Client: The target is the molybdopterin-dependent catalytic subunit of the DMSO/TMAO reductase YedYZ from Spirosomataceae.

Target sequence: MKNLLFICYFFFSIHSLYPQSRSESIAITGNVEIPLNLTIKDLQQMNVVSGTDFKVVNTSGEIRKEFKTYKGVLLNELLDKAKIVLQSPKEKGKIYFVATATDGYTAIFSYHEIFNNPAGDKVLVLFEENGKTIDKDGVFVLIAGTDKITGARHVKWLKSIEVKKL

Starting nanobody, numbered sequentially along the chain: QVQLVESGGGLVQAGGSLRLSCAASGFTFIILAVHWYRQAPGKEREWVAAINVDTGITHYADSVKGRFTISRDNAKNTVYLQMNSLKPEDTAVYYCNVFVELGPDDYDNYWGQGTQVTVSS

Folding the sequences together gives this model.
Amino acid sequence: MKNLLFICYFFFSIHSLYPQSRSESIAITGNVEIPLNLTIKDLQQMNVVSGTDFKVVNTSGEIRKEFKTYKGVLLNELLDKAKIVLQSPKEKGKIYFVATATDGYTAIFSYHEIFNNPAGDKVLVLFEENGKTIDKDGVFVLIAGTDKITGARHVKWLKSIEVKKL
Amino acid sequence: QVQLVESGGGLVQAGGSLRLSCAASGFTFIILAVHWYRQAPGKEREWVAAINVDTGITHYADSVKGRFTISRDNAKNTVYLQMNSLKPEDTAVYYCNVFVELGPDDYDNYWGQGTQVTVSS
Repeated sequence: MKNLLFICYFFFSIHSLYPQSRSESIAITGNVEIPLNLTIKDLQQMNVVSGTDFKVVNTSGEIRKEFKTYKGVLLNELLDKAKIVLQSPKEKGKIYFVATATDGYTAIFSYHEIFNNPAGDKVLVLFEENGKTIDKDGVFVLIAGTDKITGARHVKWLKSIEVKKL
Repeated sequence: QVQLVESGGGLVQAGGSLRLSCAASGFTFIILAVHWYRQAPGKEREWVAAINVDTGITHYADSVKGRFTISRDNAKNTVYLQMNSLKPEDTAVYYCNVFVELGPDDYDNYWGQGTQVTVSS
């Protein structure tokens, strides 16, 4: 009994010493010519996009969160920096992007959604919300500004974007 | 224990050449890319070149294209930056950066200590 309680306490203590992982950078990987791992400082040196009045809307139409202001970089600019591998223009229809959070939450975008649709002009990787660096939702957050249910592709604790081909 | 050892820096006259080395040891993880960065006094760190370890594809910043060549010796686990036609503007501390995959969707970077390159006019 005494040894069992000690073991349970020890395992519980070890588990609590490993808090949820926080990514200080965003990785762009997969079918790219230049695998990248970018910090806030790296994104700040790119073409920073500012926006206003973003609402996180769930499936029931409820507003879960609002940003009065935000700053980030377009997903298409990050992907252009990494240089997607294309052997021919026809491959574009087979390429997709997987955005993954530290807890495994994922969102998927097609090549044409990002590069050949007005929706792509509103897909951002954010590093600032309401004039401050992001804290409670990680360092980087992805939003898809033209979604009806914006919460579905609101990727908090964003750590990576992988370029894949069918 | 992961170690990165940079070498090959020094003082050189404009128009001259240097070859930087970045030797990696103790890596048990998948290396995705090796990047070279540089930082001049009072300036932000600037990306210079990269090599995709899997494919061997190389890329360069516009300011160094045609003058610098990145290459890899897989047998020695070493990446080189051959710098030709050096200009005073290339004066900086040069850093090797090794971008790794620690596990599925788990990434990190390792930085060398830097090596000084000084190009006199």

Consultant: The complexes are modelled and the binding outcomes predicted from them; neither is measured.

Client: Is binding preserved, improved or reduced following A50L, H59D and N109T in the binder?

Consultant: Greatly reduced, by prediction, so the start remains the reference, our best design so far. His59 in CDR2 hydrogen-bonds to target Glu33, which aspartate might repel, and leucine at 50 might crowd target Ile34. No reliable pose emerges, and the three substitutions share the blame.

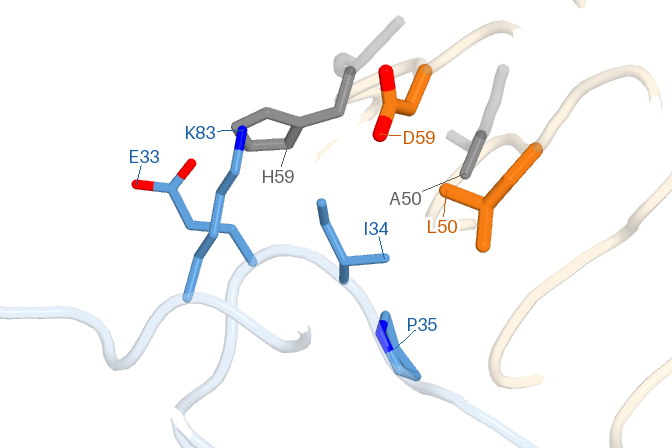
H59D and A50L near target Glu33, Ile34, Pro35 and Lys83, with old side chains gray, new ones orange and target residues blue. Each close-up shows one of several predicted models, with close polar atoms joined by dashes; some don't hold up in repeat predictions, and the text doesn't count them.

Client: What verdict would you give L32P with F99V?

Consultant: Very unfavourable; predicted binding drops, with no dependable pose. Both original residues touch target Pro35, and Phe99 in CDR3 also covers target Ala27, Thr29, Leu36 and Asn37. Valine probably cannot span that patch, while proline may distort CDR1.

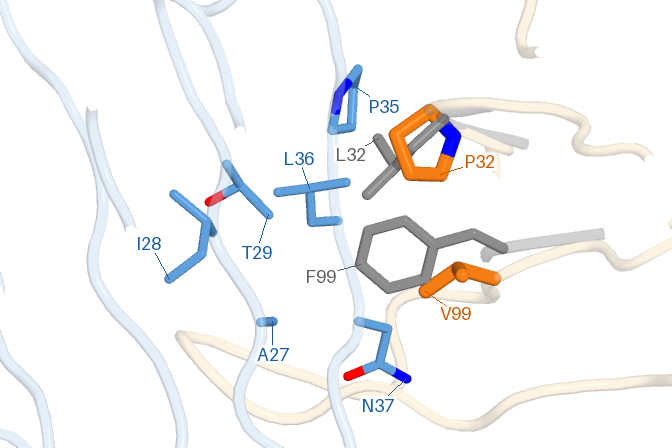
F99V and L32P laid onto the reference pose, near target Ala27, Thr29 and Pro35 to Asn37.

Client: Does combining I57H, Y107I and N109T gain or lose affinity?

Consultant: It loses much of its predicted affinity, and the pose moves. Binder Tyr107 lies against target Ala27, Thr29 and Ser160 and hydrogen-bonds to Thr29; isoleucine merely touches Thr29. New hydrogen bonds from His57 and Thr109 to target Glu33 and Asn37 apparently cannot compensate.

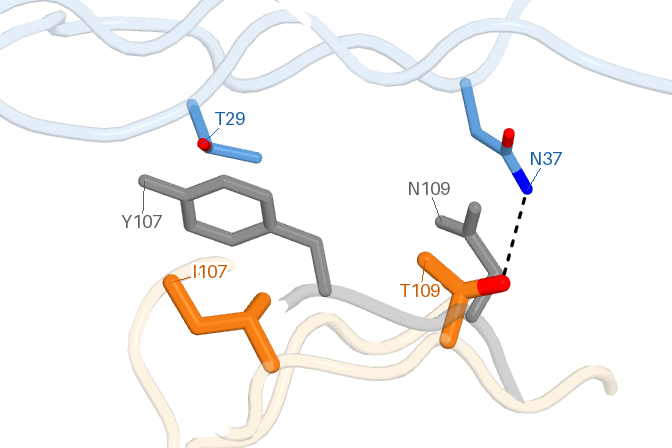
Y107I and N109T by target Thr29 and Asn37, with the old binder laid onto the new pose.

Client: What happens to binding following A33P alone?

Consultant: It is sharply reduced in the model. Ala33 in CDR1 rests on target Pro35, and the variant finds no convincing placement. Proline lacks a backbone NH and restricts the chain, so it may disturb this close fit.

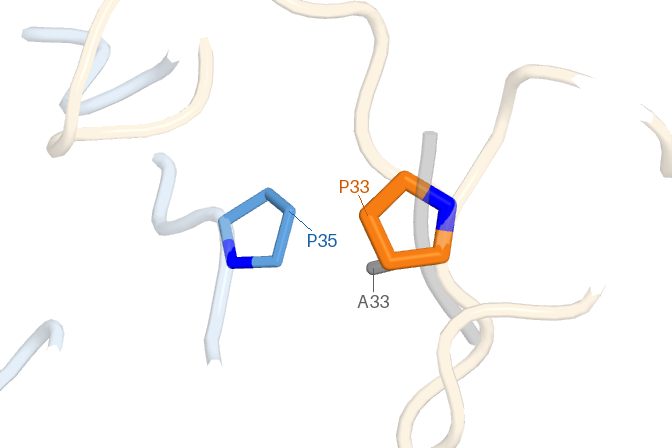
A33P laid onto the reference pose beside target Pro35.

Client: And your verdict on F99G?

Consultant: Unfavourable; computed binding falls steeply, and no clear pose remains. This step isolates binder Phe99, suggesting that its ring's broad cover of the patch around target Pro35 is central to the interface.

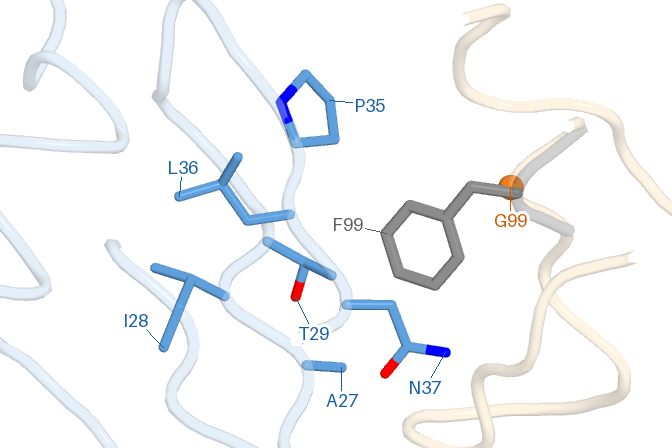
F99G laid onto the reference pose, facing target Ala27, Thr29 and Pro35 to Asn37.

Client: Does D106E gain or lose affinity against the reference?

Consultant: It gains predicted affinity and becomes the reference. Neither side chain contacts the target steadily, so the benefit looks indirect. Neighbouring binder Asp105 gains a salt bridge to target Lys159 and a hydrogen bond to Ser160, and escapes the like charge of target Glu162.

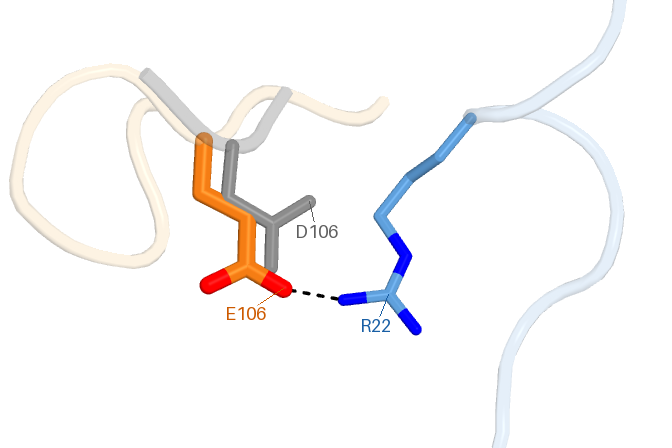
D106E shown with target Arg22.

Client: Is binding preserved, improved or reduced after I57W and Y107G?

Consultant: Heavily reduced in the prediction, without a trustworthy pose. Glycine removes the ring and hydroxyl that meet target Thr29, a plausible cause, though bulky tryptophan beside target Glu33 may contribute.

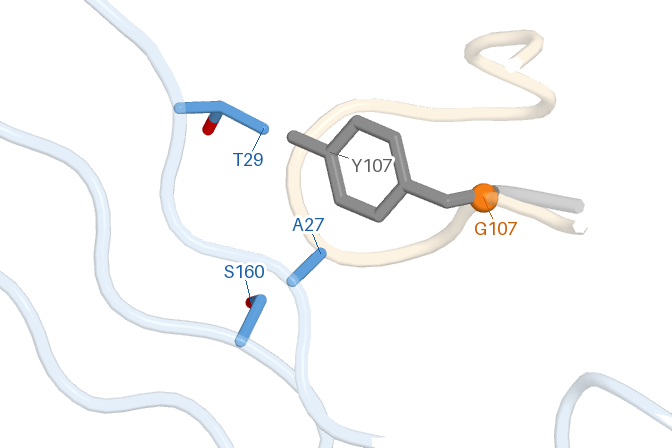
Y107G laid onto the reference pose, near target Ala27, Thr29 and Ser160.

Client: How would you judge D105G with D108A?

Consultant: Favourable; predicted binding rises, and both carry forward. Gly105 gives up the aspartate's contacts but keeps the backbone hydrogen bond to target Lys159, while binder Glu106 takes over the salt bridge. Binder Asn109 gains a bond to the backbone of target Asn37, which position 108 still only grazes. Thinning CDR3's clustered negative charges may help the loop settle.

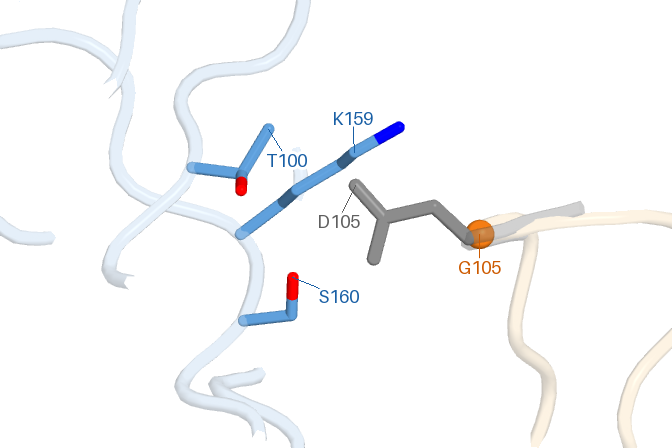
D105G beside target Thr100, Lys159 and Ser160.

Client: Is affinity gained or lost with L32G and E106T?

Consultant: Much is lost, the model predicts, and the binder shifts. Gly32 hardly reaches target Pro35, and uncharged Thr106 forfeits the salt bridge to target Lys159. Either loss could matter.

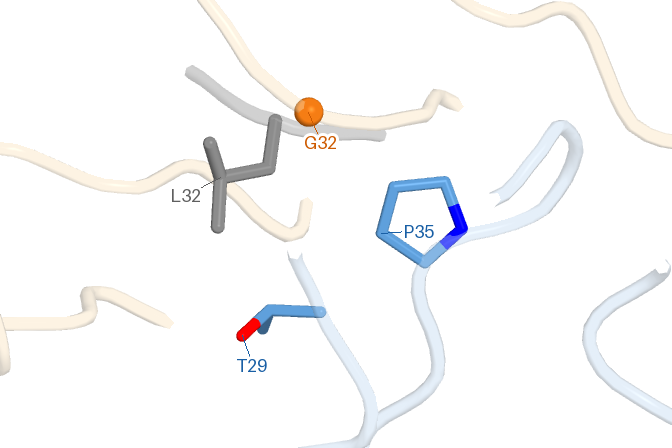
L32G near target Thr29 and Pro35.

Client: How does binding fare following L32A and E106N?

Consultant: Again greatly reduced by prediction, now with no settled pose. Alanine offers target Pro35 less hydrophobic surface than leucine, and asparagine has no charge to pair with target Lys159. The two effects remain inseparable.

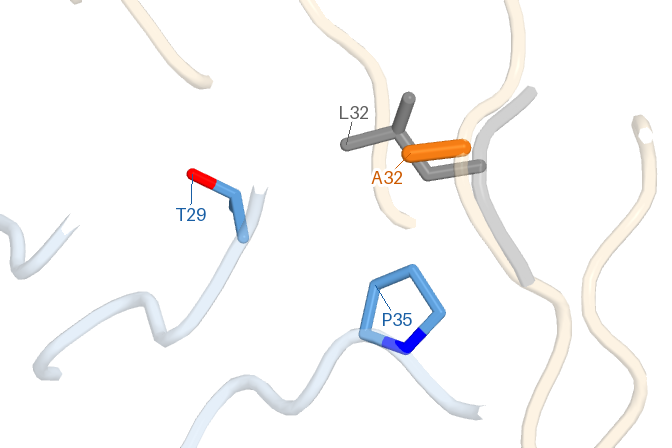
L32A near target Thr29 and Pro35.

Client: What is the verdict on D54G, I57R and N109S?

Consultant: Favourable; modelled binding goes up, making this the reference. Arg57 turns simple packing against target Glu33 into a salt bridge. The smaller Ser109 keeps a hydrogen bond to target Asn37 but drops the one to its backbone. Position 54 has no stable contact either way. No substitution can take sole credit.

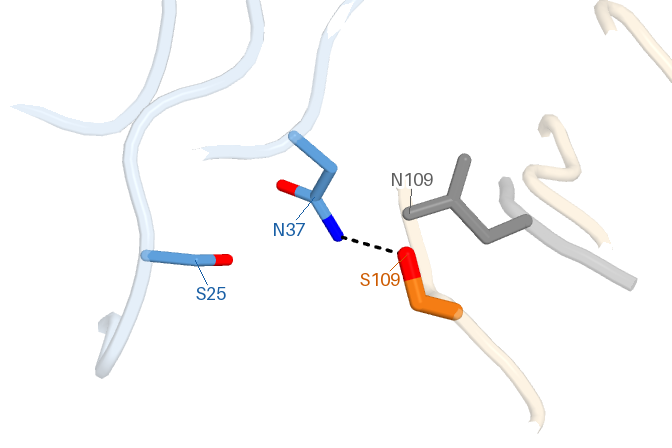
N109S with target Ser25 and Asn37.

Client: Does the reversal R57I gain or lose affinity?

Consultant: Neither; predicted affinity is roughly conserved, and the reference keeps Arg57. Isoleucine surrenders the salt bridge but lies against target Glu33, while binder Asn52 and His59 regain contact with target Pro35 and Lys83. So the bridge alone probably does not explain the previous gain.

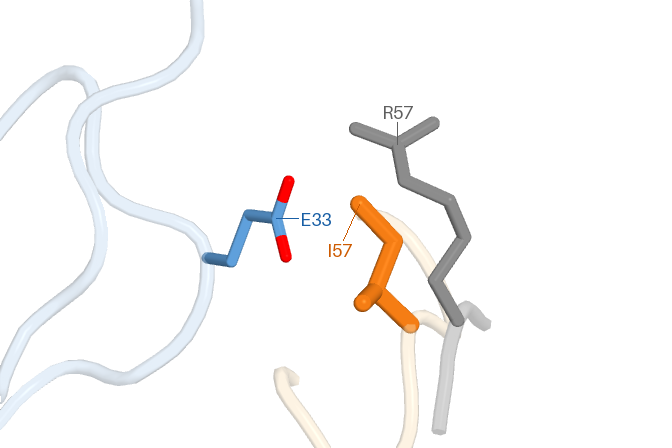
R57I beside target Glu33.

Client: Is binding preserved, improved or reduced with R57Y, F99M and S109M?

Consultant: Strongly reduced in the model, with an altered pose. Met99 misses target Thr29, Met109 touches target Asn37 without hydrogen bonding, and Tyr57 loses the salt bridge. A flexible chain may be a poor replacement for the flat ring at 99, though this step does not isolate it.

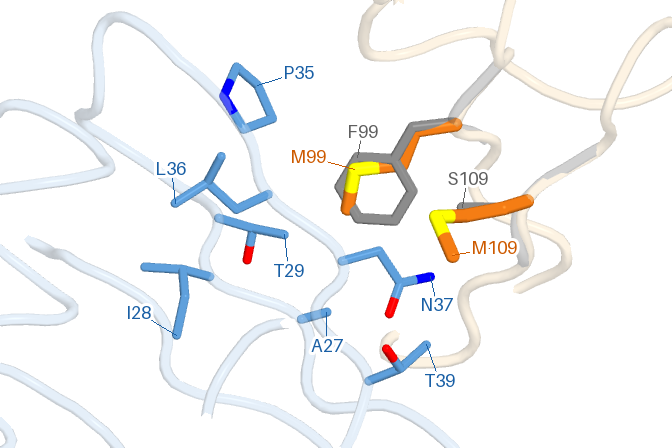
F99M and S109M among target Ala27, Thr29, Pro35, Asn37 and Thr39.

Client: What verdict do F99H and A108T receive?

Consultant: Unfavourable; expected binding falls a long way. The smaller, more polar His99 loses target Ala27 and Thr29, and the repositioned binder loses Gly105's bond to target Lys159. Position 108 has little contact to lose, making histidine the likelier cause.

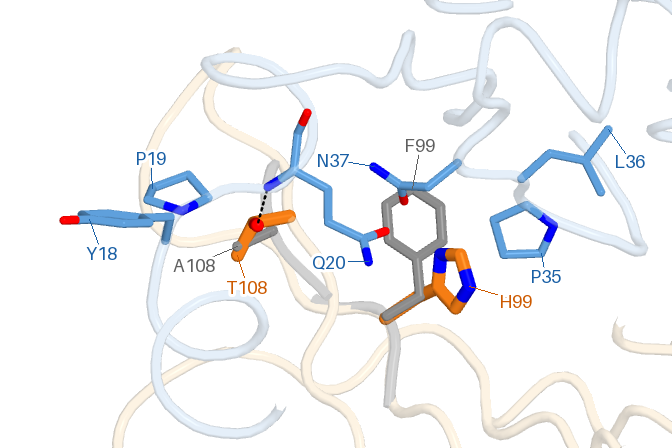
F99H and A108T with target Tyr18 to Gln20 and Pro35 to Asn37, the old binder laid onto the new pose.

Client: Do L32F and S109N bring a gain or a loss?

Consultant: A loss of predicted affinity. Phe32 reaches target Thr29 as well as Pro35, and Asn109 bonds to the backbone of target Asn37. But binder Tyr107 loses its hydrogen bond to Thr29, and Glu106 its salt bridge. The added ring may unsettle CDR3.

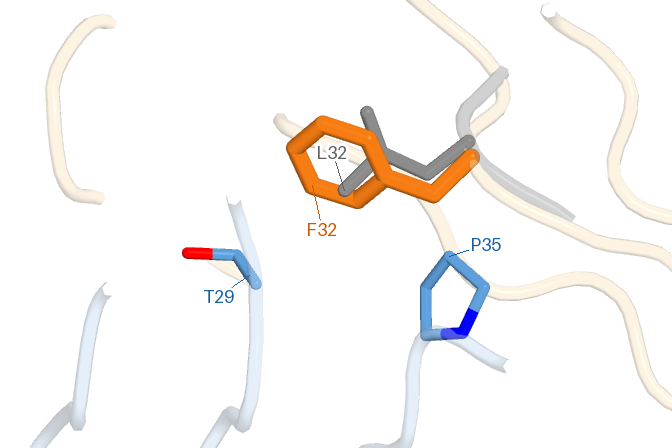
L32F beside target Thr29 and Pro35.

Client: Where does binding go following G105R and S109T?

Consultant: It is reduced, by prediction. Arg105 keeps the backbone bond and pairs with target Glu162, but also approaches the positive target Lys164, which may offset that. Thr109 touches target Asn37 without serine's hydrogen bond.

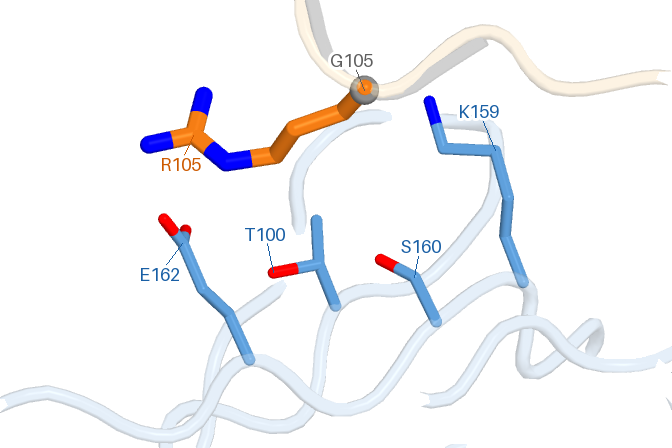
G105R near target Thr100, Lys159, Ser160 and Glu162, with the old binder laid onto the new pose.

Client: How do you rate R57Y, G105D and A108E?

Consultant: Unfavourable; computed binding goes down. Asp105 recovers its bonds to target Lys159 and Ser160, but Tyr57 cannot form a salt bridge with target Glu33, and Glu108 only brushes target Asn37. Renewed crowding of acids in CDR3 may be costly, as may the tyrosine.

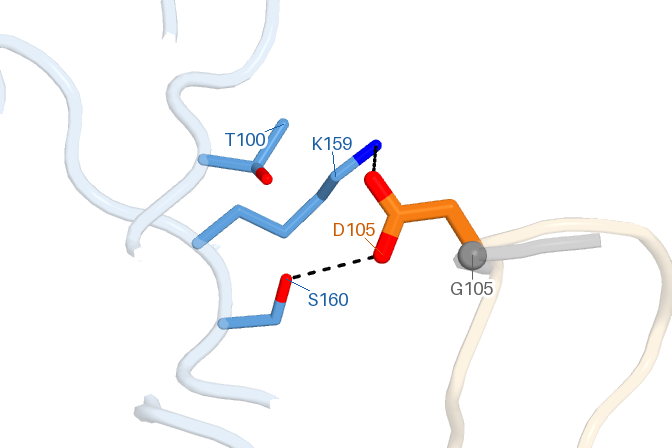
G105D beside target Thr100, Lys159 and Ser160.

Client: Does R57Y with S109N gain or lose affinity?

Consultant: It loses a great deal of predicted affinity. Tyr57 exchanges the salt bridge for packing against target Glu33, while Asn109 adds contact with target Asn37. Isoleucine makes the same exchange at 57 harmlessly, so the contacts do not explain a drop this large.

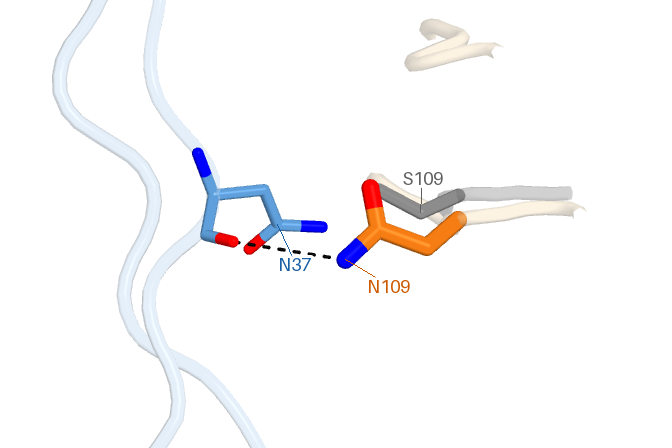
S109N beside target Asn37.

Client: Which design is best overall?

Consultant: The one carrying D54G, I57R, D105G, D106E, D108A and N109S. It is predicted to bind far better than the start, with a confidently modelled interface.

Its sequence: QVQLVESGGGLVQAGGSLRLSCAASGFTFIILAVHWYRQAPGKEREWVAAINVGTGRTHYADSVKGRFTISRDNAKNTVYLQMNSLKPEDTAVYYCNVFVELGPGEYASYWGQGTQVTVSS

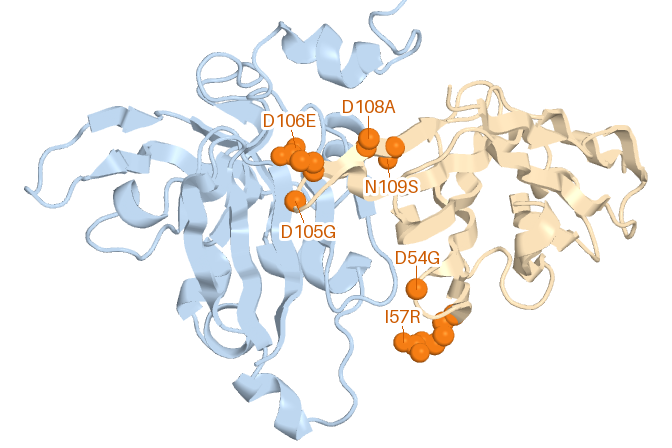
The final complex, target pale blue and binder pale orange, with side chains that differ from the start as orange spheres.

Client: What does this target want from a binder?

Consultant: The predictions favour aromatic cover of target Ala27 and Thr29 by binder Phe99 and Tyr107, with the tyrosine hydrogen-bonding to Thr29. Binder Leu32, Ala33 and Phe99 surround target Pro35, while binder His35 and Asn52 bond to that loop's backbone. At the edges they favour His59 and either arginine or isoleucine at 57 facing target Glu33, a small hydrogen-bonding serine at 109 for target Asn37, and Gly105 with Glu106 for target Lys159.

They disfavour proline at 33 and stripping the ring from 99. On the weaker evidence of combined substitutions, they also argue against replacing Leu32 or Tyr107, placing aromatic rings at 57, and restoring acids at 105 and 108.